Student: A tyrosine sits amid the strands of this site on bacterial thymidylate synthase, and both helices of a 90-residue minibinder lean on it. The target sequence is MIELTTKIVQTPEILAASVDDETMAMDLESNNYYGMGRVGSHIWELLEQPLTIVELCSTLQKKFEVDSETCQRDVLPFVQQLVDEKLVRIVKA

The starting binder is SRKKKLKKQIKEVLKEMIKIFKILAAAEEDGADLNKVKATKNAAELIPLAKLEFKKKEFKKISEKTRKELLKELLKFMEEAQKLNEKLKQ

Here is the predicted structure of the unmutated complex.
Amino acid sequence: MIELTTKIVQTPEILAASVDDETMAMDLESNNYYGMGRVGSHIWELLEQPLTIVELCSTLQKKFEVDSETCQRDVLPFVQQLVDEKLVRIVKA
Amino acid sequence: SRKKKLKKQIKEVLKEMIKIFKILAAAEEDGADLNKVKATKNAAELIPLAKLEFKKKEFKKISEKTRKELLKELLKFMEEAQKLNEKLKQ
């Protein structure tokens, strides 16, 4: 289970493309496809660089009307799903 | 390079797949329900990834024939992406 301070980054083997803030990712190892909506697409883009949930939310709050507590509560389960699907990986400190 | 060109080709196929998948996802709900569009905007603020789905804010009906044609085209693009990936791995 990731925490608010866990650093996460995109998995290198994932190839993605975007149209109008919608993202489709392909896992080149498994040939699985993954779709991400508007907010998920932004989170995916931000994770091109290692970030924590706290850092993700700070950036998302610049675009979306949401407080920090709500953002962190909602983003954490989403990023946990990305970790579980191996679309992103945990960067060891 | 060869690998860079192949990855670019795969990305272009993925973009075509997004276009088709958006139409299919928008047609998932029966009938045009404008209330779902409004609720989706509020709920889409921080949507968790729940199984490879492109949830859409707006629902648009399509015929069953059109749906089957779009699904066939989507599958052809998936096959194309997989063939390009096989070349990438060589």

Tutor: That is the target's Y33. Every structure and outcome here is computed, with no binding measurements behind it.

Student: The first trial changes the binder's K to Y at position 7 and N to W at position 85. K7 touches target L15, while N85 rests on target M26 and L28 and hydrogen-bonds to N31 and the L28 backbone. Does this make a weaker binder?

Tutor: Yes, it is predicted to be much weaker, with no reliable placement on the target. Tryptophan may be too bulky for asparagine's hydrogen-bonded niche, though either change could be responsible. The start remains the parent, the best design so far.

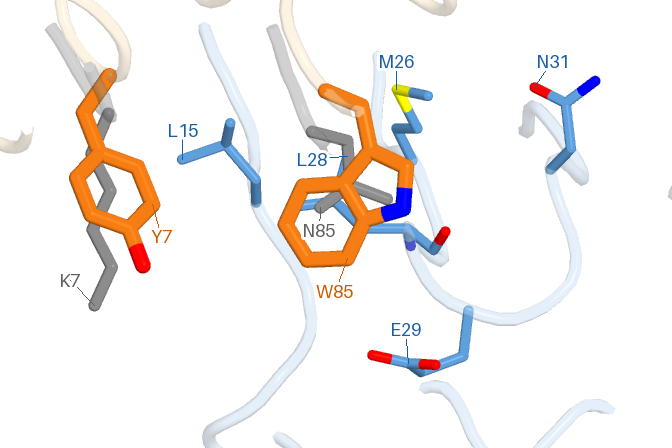
K to Y at position 7 and N to W at position 85 near target L15, M26, L28 and N31, with old side chains gray, new ones orange and target residues blue. Only one of the repeated predictions is pictured each time, with dashes for its possible hydrogen bonds; some don't hold up in repeat predictions, and the text doesn't count them.

Student: Binder K22 forms a salt bridge with target D20 and touches E22, and binder K89 hydrogen-bonds to the target's L28 backbone. What's the outcome of K to Y at position 22 with K to L at position 89?

Tutor: A predicted reduction in binding, so the parent stays. The binder shifts, and its Y22 hydrogen-bonds to target E22 and the M36 backbone, while L89 finds no lasting partner. Those bonds apparently don't repay what the lysines supplied.

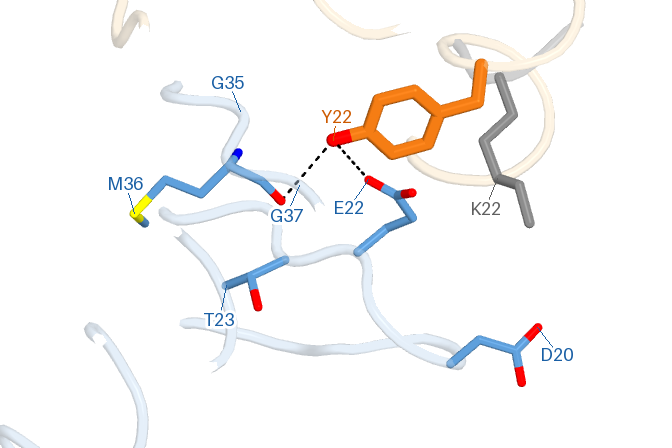
K to Y at position 22, near target D20, E22 and M36.

Student: Binder K15 lies against target A17 and V19, and binder A81 against target M26 and Y33. Can you tell me whether K to W at position 15 with A to L at position 81 damages the interface?

Tutor: Yes, predicted binding suffers badly, and no convincing complex forms. Both side chains grow, so crowding is plausible at either position.

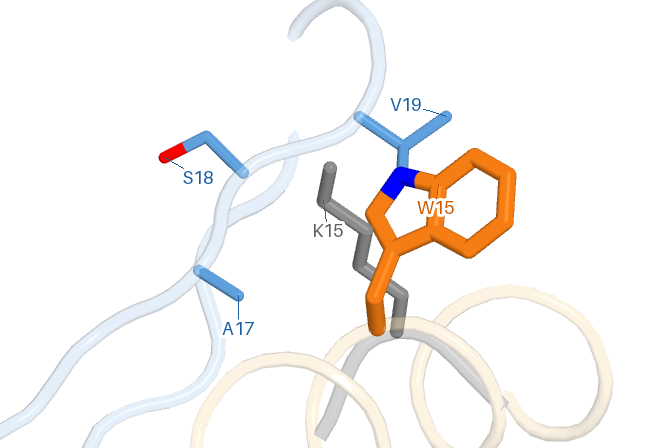
K to W at position 15, near target A17, S18 and V19.

Student: Binder L14 nestles among target A16, A17, M24, M26 and Y33, while binder F54 has no stable contact. Does L to R at position 14 with F to N at position 54 reduce affinity?

Tutor: Yes, computed affinity falls sharply, and the binder's placement becomes uncertain. Burying a charge in that hydrophobic patch is the likeliest cause, though it isn't tested alone.

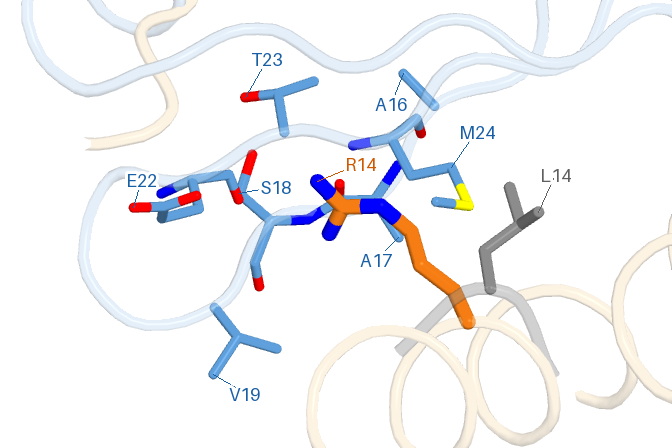
L to R at position 14, laid onto the parent's pose near target A16, A17 and M24.

Student: What is the expected outcome of F to G at position 54 with Q to D at position 82? Of the two old residues, only Q82 touches the target, at N31.

Tutor: Probably improved binding, and this becomes the parent. Binder D82 hydrogen-bonds to target N31 and Y33, while G54 makes no steady contact. The binder also shifts, bringing its L46 to target F78 and its L52 to target V66. Either the bonds or a more flexible loop could explain the gain.

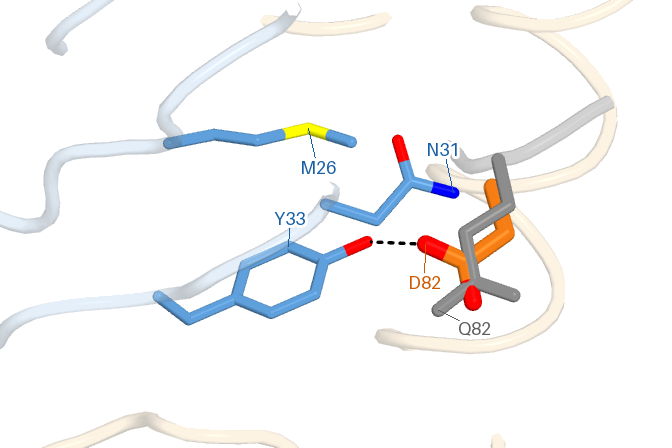
Q to D at position 82, near target M26, N31 and Y33.

Student: Neither D33 nor N35, in the binder's first strand, holds the target steadily. Do D to N at position 33 and N to Y at position 35 make a weaker binder?

Tutor: No, a stronger one is predicted, and both carry forward. In a shifted pose, binder N33 and Y35 pair backbone to backbone with target G37 and G35, and binder L34 settles against target M36, F78 and Q81. Since these are main-chain bonds, the side chains may help indirectly, by favoring strand pairing.

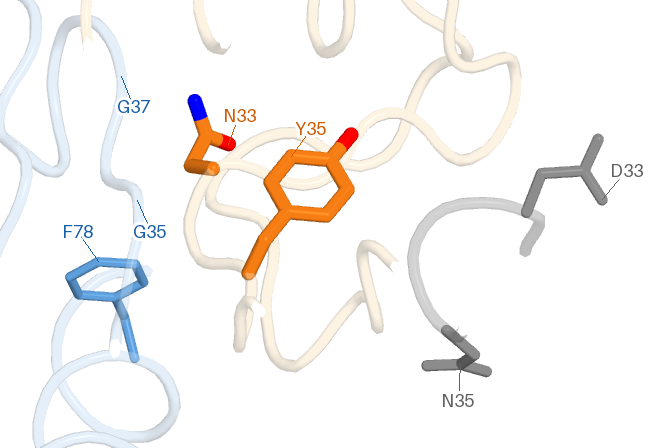
D to N at position 33 and N to Y at position 35 near target G35, G37 and F78, with the old binder laid onto the new pose.

Student: Binder L52 sits among target V39, I43, V75 and F78, and binder D82 bonds to target N31 and Y33. Does L to F at position 52 with D to A at position 82 damage the interface?

Tutor: No, predicted binding holds, and the parent stays. F52 also reaches target G40 and D74, while A82 keeps only the backbone bond to Y33. Either aspartate's side-chain bonds matter little, or the added packing offsets their loss.

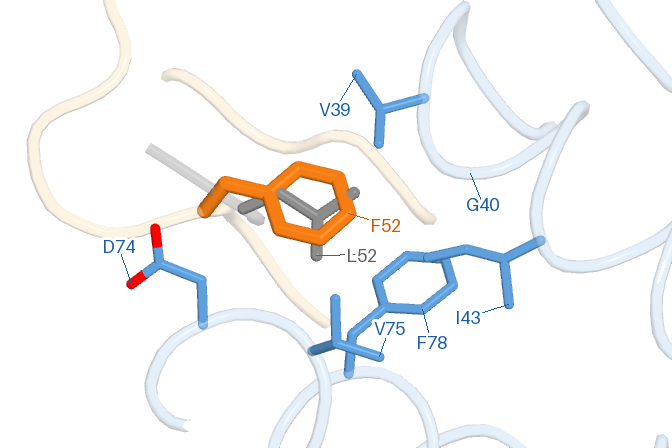
L to F at position 52, near target V39, I43, V75 and F78.

Student: Suppose L to F at position 52, in that same pocket, comes with K to L at position 7, where lysine touches target L15. Does affinity drop?

Tutor: No, modelled affinity seems steady, and neither is kept. L7 still touches target L15, and F52 meets target V39, D74 and V75 but leaves I43 and F78. Phenylalanine seems tolerated without offering an advantage.

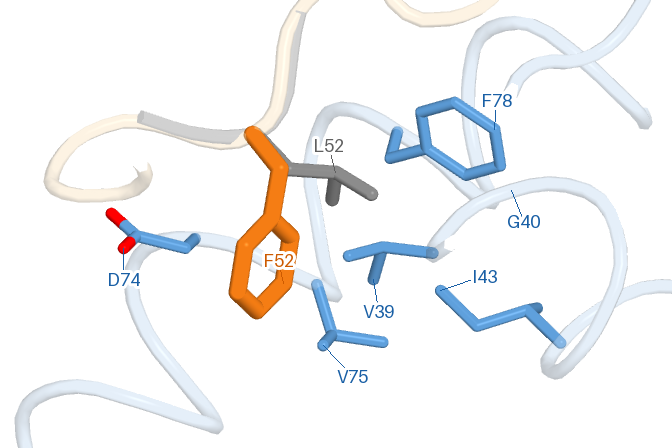
L to F at position 52, with target V39, D74 and V75.

Student: Binder loop residues G54 and K55 have no lasting target contacts. What is the expected outcome of G to F at position 54 with K to D at position 55?

Tutor: Probably improved binding, giving a new parent. The restored F54 now lies against target V39, V66 and D74. D55 forms a salt bridge with target R38 and hydrogen-bonds to the V39 backbone, and binder G31 and N33 also bond to R38. An acid should suit that arginine better than lysine does, and the earlier shifts may have brought phenylalanine within reach, but their contributions can't be separated.

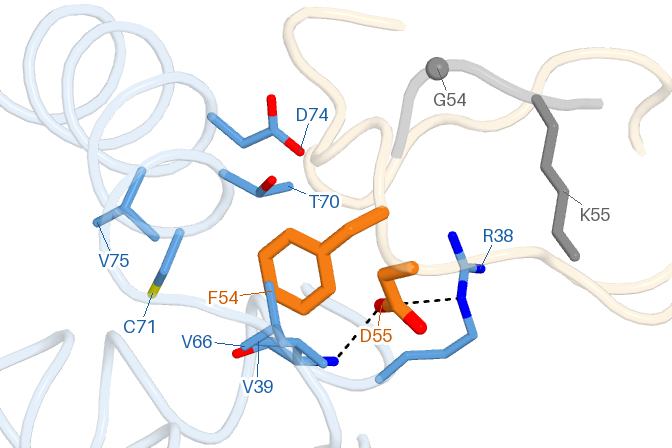
G to F at position 54 and K to D at position 55 near target R38, V39, V66 and D74, with the old binder laid onto the new pose.

Student: Binder L49 touches target Y34, Q81 and E85, and binder L88 grazes target L28. Do L to Y at position 49 and L to P at position 88 weaken binding?

Tutor: No, predicted binding is about unchanged, so the parent stays. Y49 retains target Q81 and E85, P88 has no stable contact, and binder K89 loses its bond to L28. Proline disrupts helices, but perhaps costs little so near the chain's end.

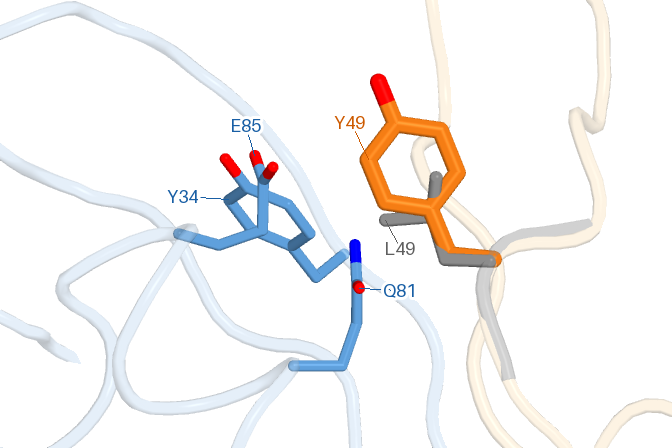
L to Y at position 49, near target Y34, Q81 and E85.

Student: Binder K36 rests on target N32 and Y34, and binder M78 holds target Y33 through packing and a backbone bond. What's the outcome of K to R at position 36 with M to I at position 78?

Tutor: No meaningful shift is predicted, and neither is kept. R36 hydrogen-bonds to target N32 and still touches Y34, while I78 preserves both Y33 interactions. Conserving charge at one position and hydrophobicity at the other probably suffices.

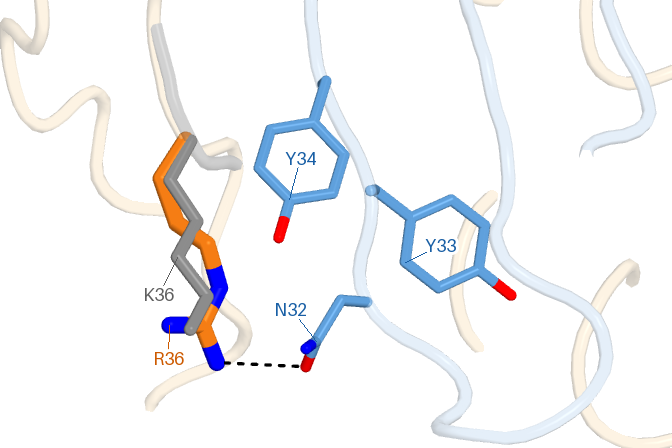
K to R at position 36, near target N32, Y33 and Y34.

Student: Binder L52 contacts target V39, I43, D74, V75 and F78, and binder A81 contacts target Y33. Can you tell me whether L to W at position 52 with A to F at position 81 damages the interface?

Tutor: Yes, computed binding suffers greatly. W52 loses target V75. F81 adds target M26 and L28, but binder L14 comes away from target M24 and Y33. The large rings may pry the interface apart. Both trials enlarging position 81 fare badly, although neither isolates it.

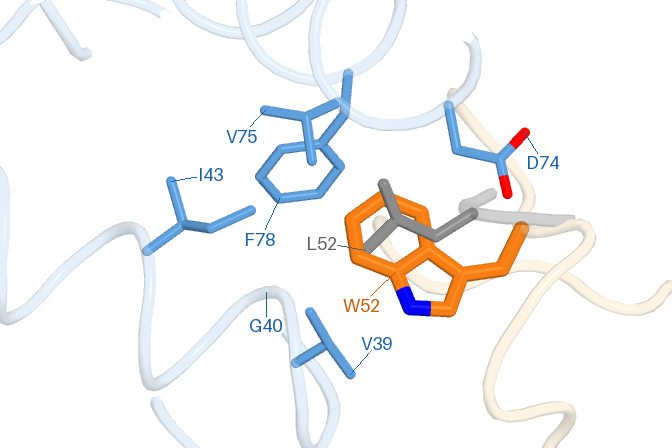
L to W at position 52, near target V39, I43, V75 and F78.

Student: Binder L14 touches target A16, M24, M26 and Y33. Binder V37 touches target M24, Y33 and Y34 and pairs with the Y33 backbone. Does L to F at position 14 with V to R at position 37 reduce affinity?

Tutor: Yes, predicted affinity decreases. F14 reaches more of the target, adding L15, A17 and A25, but R37 keeps only the backbone pairing. Losing valine's packing may be the cost, or the ring may fit less comfortably despite its reach.

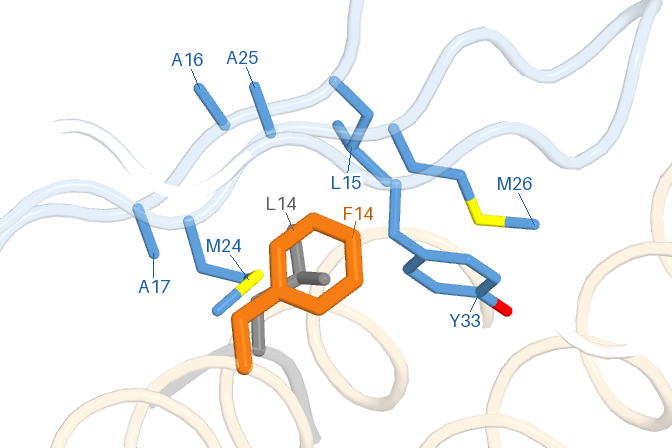
L to F at position 14, near target A16, M24, M26 and Y33.

Student: Binder I18 spans target A17 to V19 and E22 to M24, and binder A50 meets target F78 and Q81. What is expected from I to T at position 18 with A to G at position 50?

Tutor: Probably unchanged binding, so the parent stays. T18 keeps most of the packing and hydrogen-bonds to the target's A17 and M24 backbones, while G50 only brushes F78. The new bonds may balance the lost hydrophobic surface.

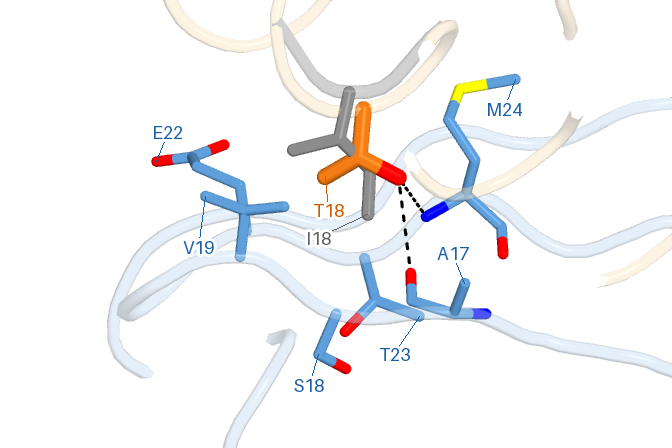
I to T at position 18, near target A17, V19 and M24.

Student: Binder M17 lies on target M24 and Y33, and binder K36 on target N32 and Y34. Do M to R at position 17 and K to D at position 36 make a weaker binder?

Tutor: Yes, far weaker by prediction, with no dependable bound arrangement. Arginine would bring charge into the hydrophobic patch, and aspartate might be repelled by target E85. Either could be to blame.

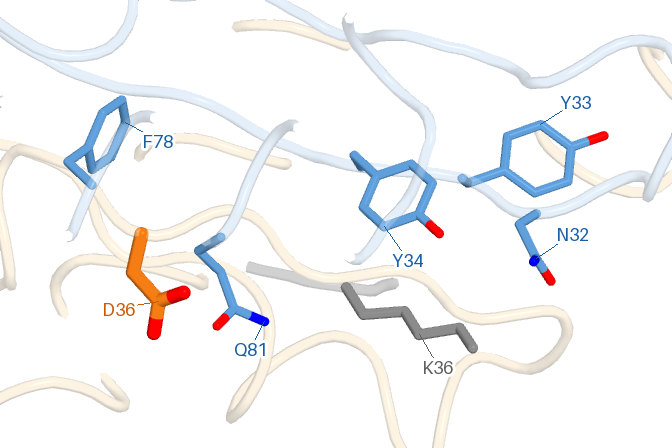
K to D at position 36, laid onto the parent's pose near target N32, Y33 and Y34.

Student: Binder N33 bonds to target G37 and R38 and touches F78, while binder L49 meets target Y34, Q81 and E85. What's the outcome of N to D at position 33 with L to A at position 49?

Tutor: No meaningful shift in computed binding, and neither is kept. D33 retains only the F78 contact and A49 skims Q81, but binder K36 gains a salt bridge with target E85. That may compensate, or asparagine's bonds may simply be dispensable.

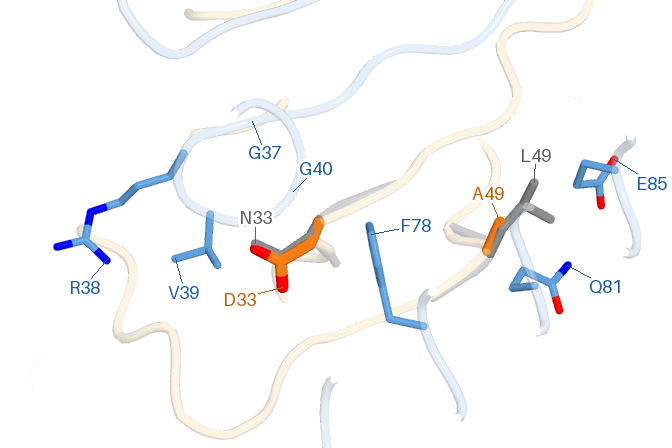
N to D at position 33 and L to A at position 49, near target G37, R38, F78, Q81 and E85.

Student: Does I to V at position 18 with L to K at position 49 reduce affinity? The isoleucine covers target A17 to V19 and E22 to M24, and the leucine target Y34, Q81 and E85.

Tutor: No, predicted affinity seems steady, and the parent stays. V18 loses only target A17, and K49 trades its packing for a salt bridge with target E85. Both positions seem to accept several ways of meeting the surface.

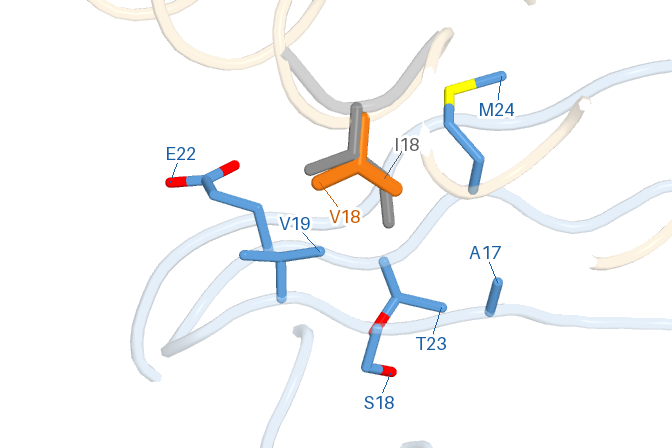
I to V at position 18, near target V19, E22, T23 and M24.

Student: Which design is best overall?

Tutor: The parent from the ninth trial, predicted to bind far better than the start. It carries D to N at position 33, N to Y at position 35, K to D at position 55 and Q to D at position 82, with F54 restored. Its sequence is SRKKKLKKQIKEVLKEMIKIFKILAAAEEDGANLYKVKATKNAAELIPLAKLEFDKKEFKKISEKTRKELLKELLKFMEEADKLNEKLKQ

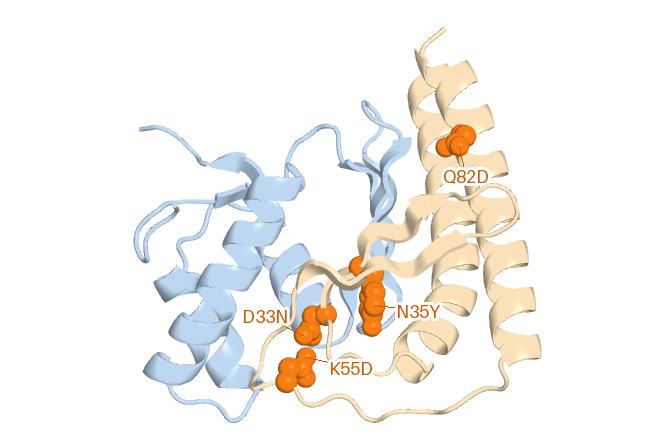
The whole final complex, with the target pale blue, the binder pale orange and side chains that differ from the start as orange spheres.

Student: So what does this target want from a binder?

Tutor: The predictions favor hydrophobic side chains around target M24, M26 and Y33, supplied by binder L14, M17, V37 and methionine or isoleucine at 78. Nearby, they favor a small residue at binder position 81 and a hydrogen-bonding asparagine at 85. They also favor a binder strand, positions 33 to 37, paired with the backbone of target G37, G35 and Y33, with binder L34 against target M36 and F78.

In the binder's loop, leucine or phenylalanine at 52 suits the pocket by target V39 and V75, and F54 covers target V66. Complementary charges flank the site, with binder D55 facing target R38 and binder K22 facing target D20. Binder positions 18 and 49 are more forgiving.

Because the changes come in pairs, the cautions are inferences. The predictions weigh against arginine at binder positions 14, 17 or 37, an acid at 36, bulk at 81, tryptophan at 15, 52 or 85, and giving up the lysines at 22 and 89 together.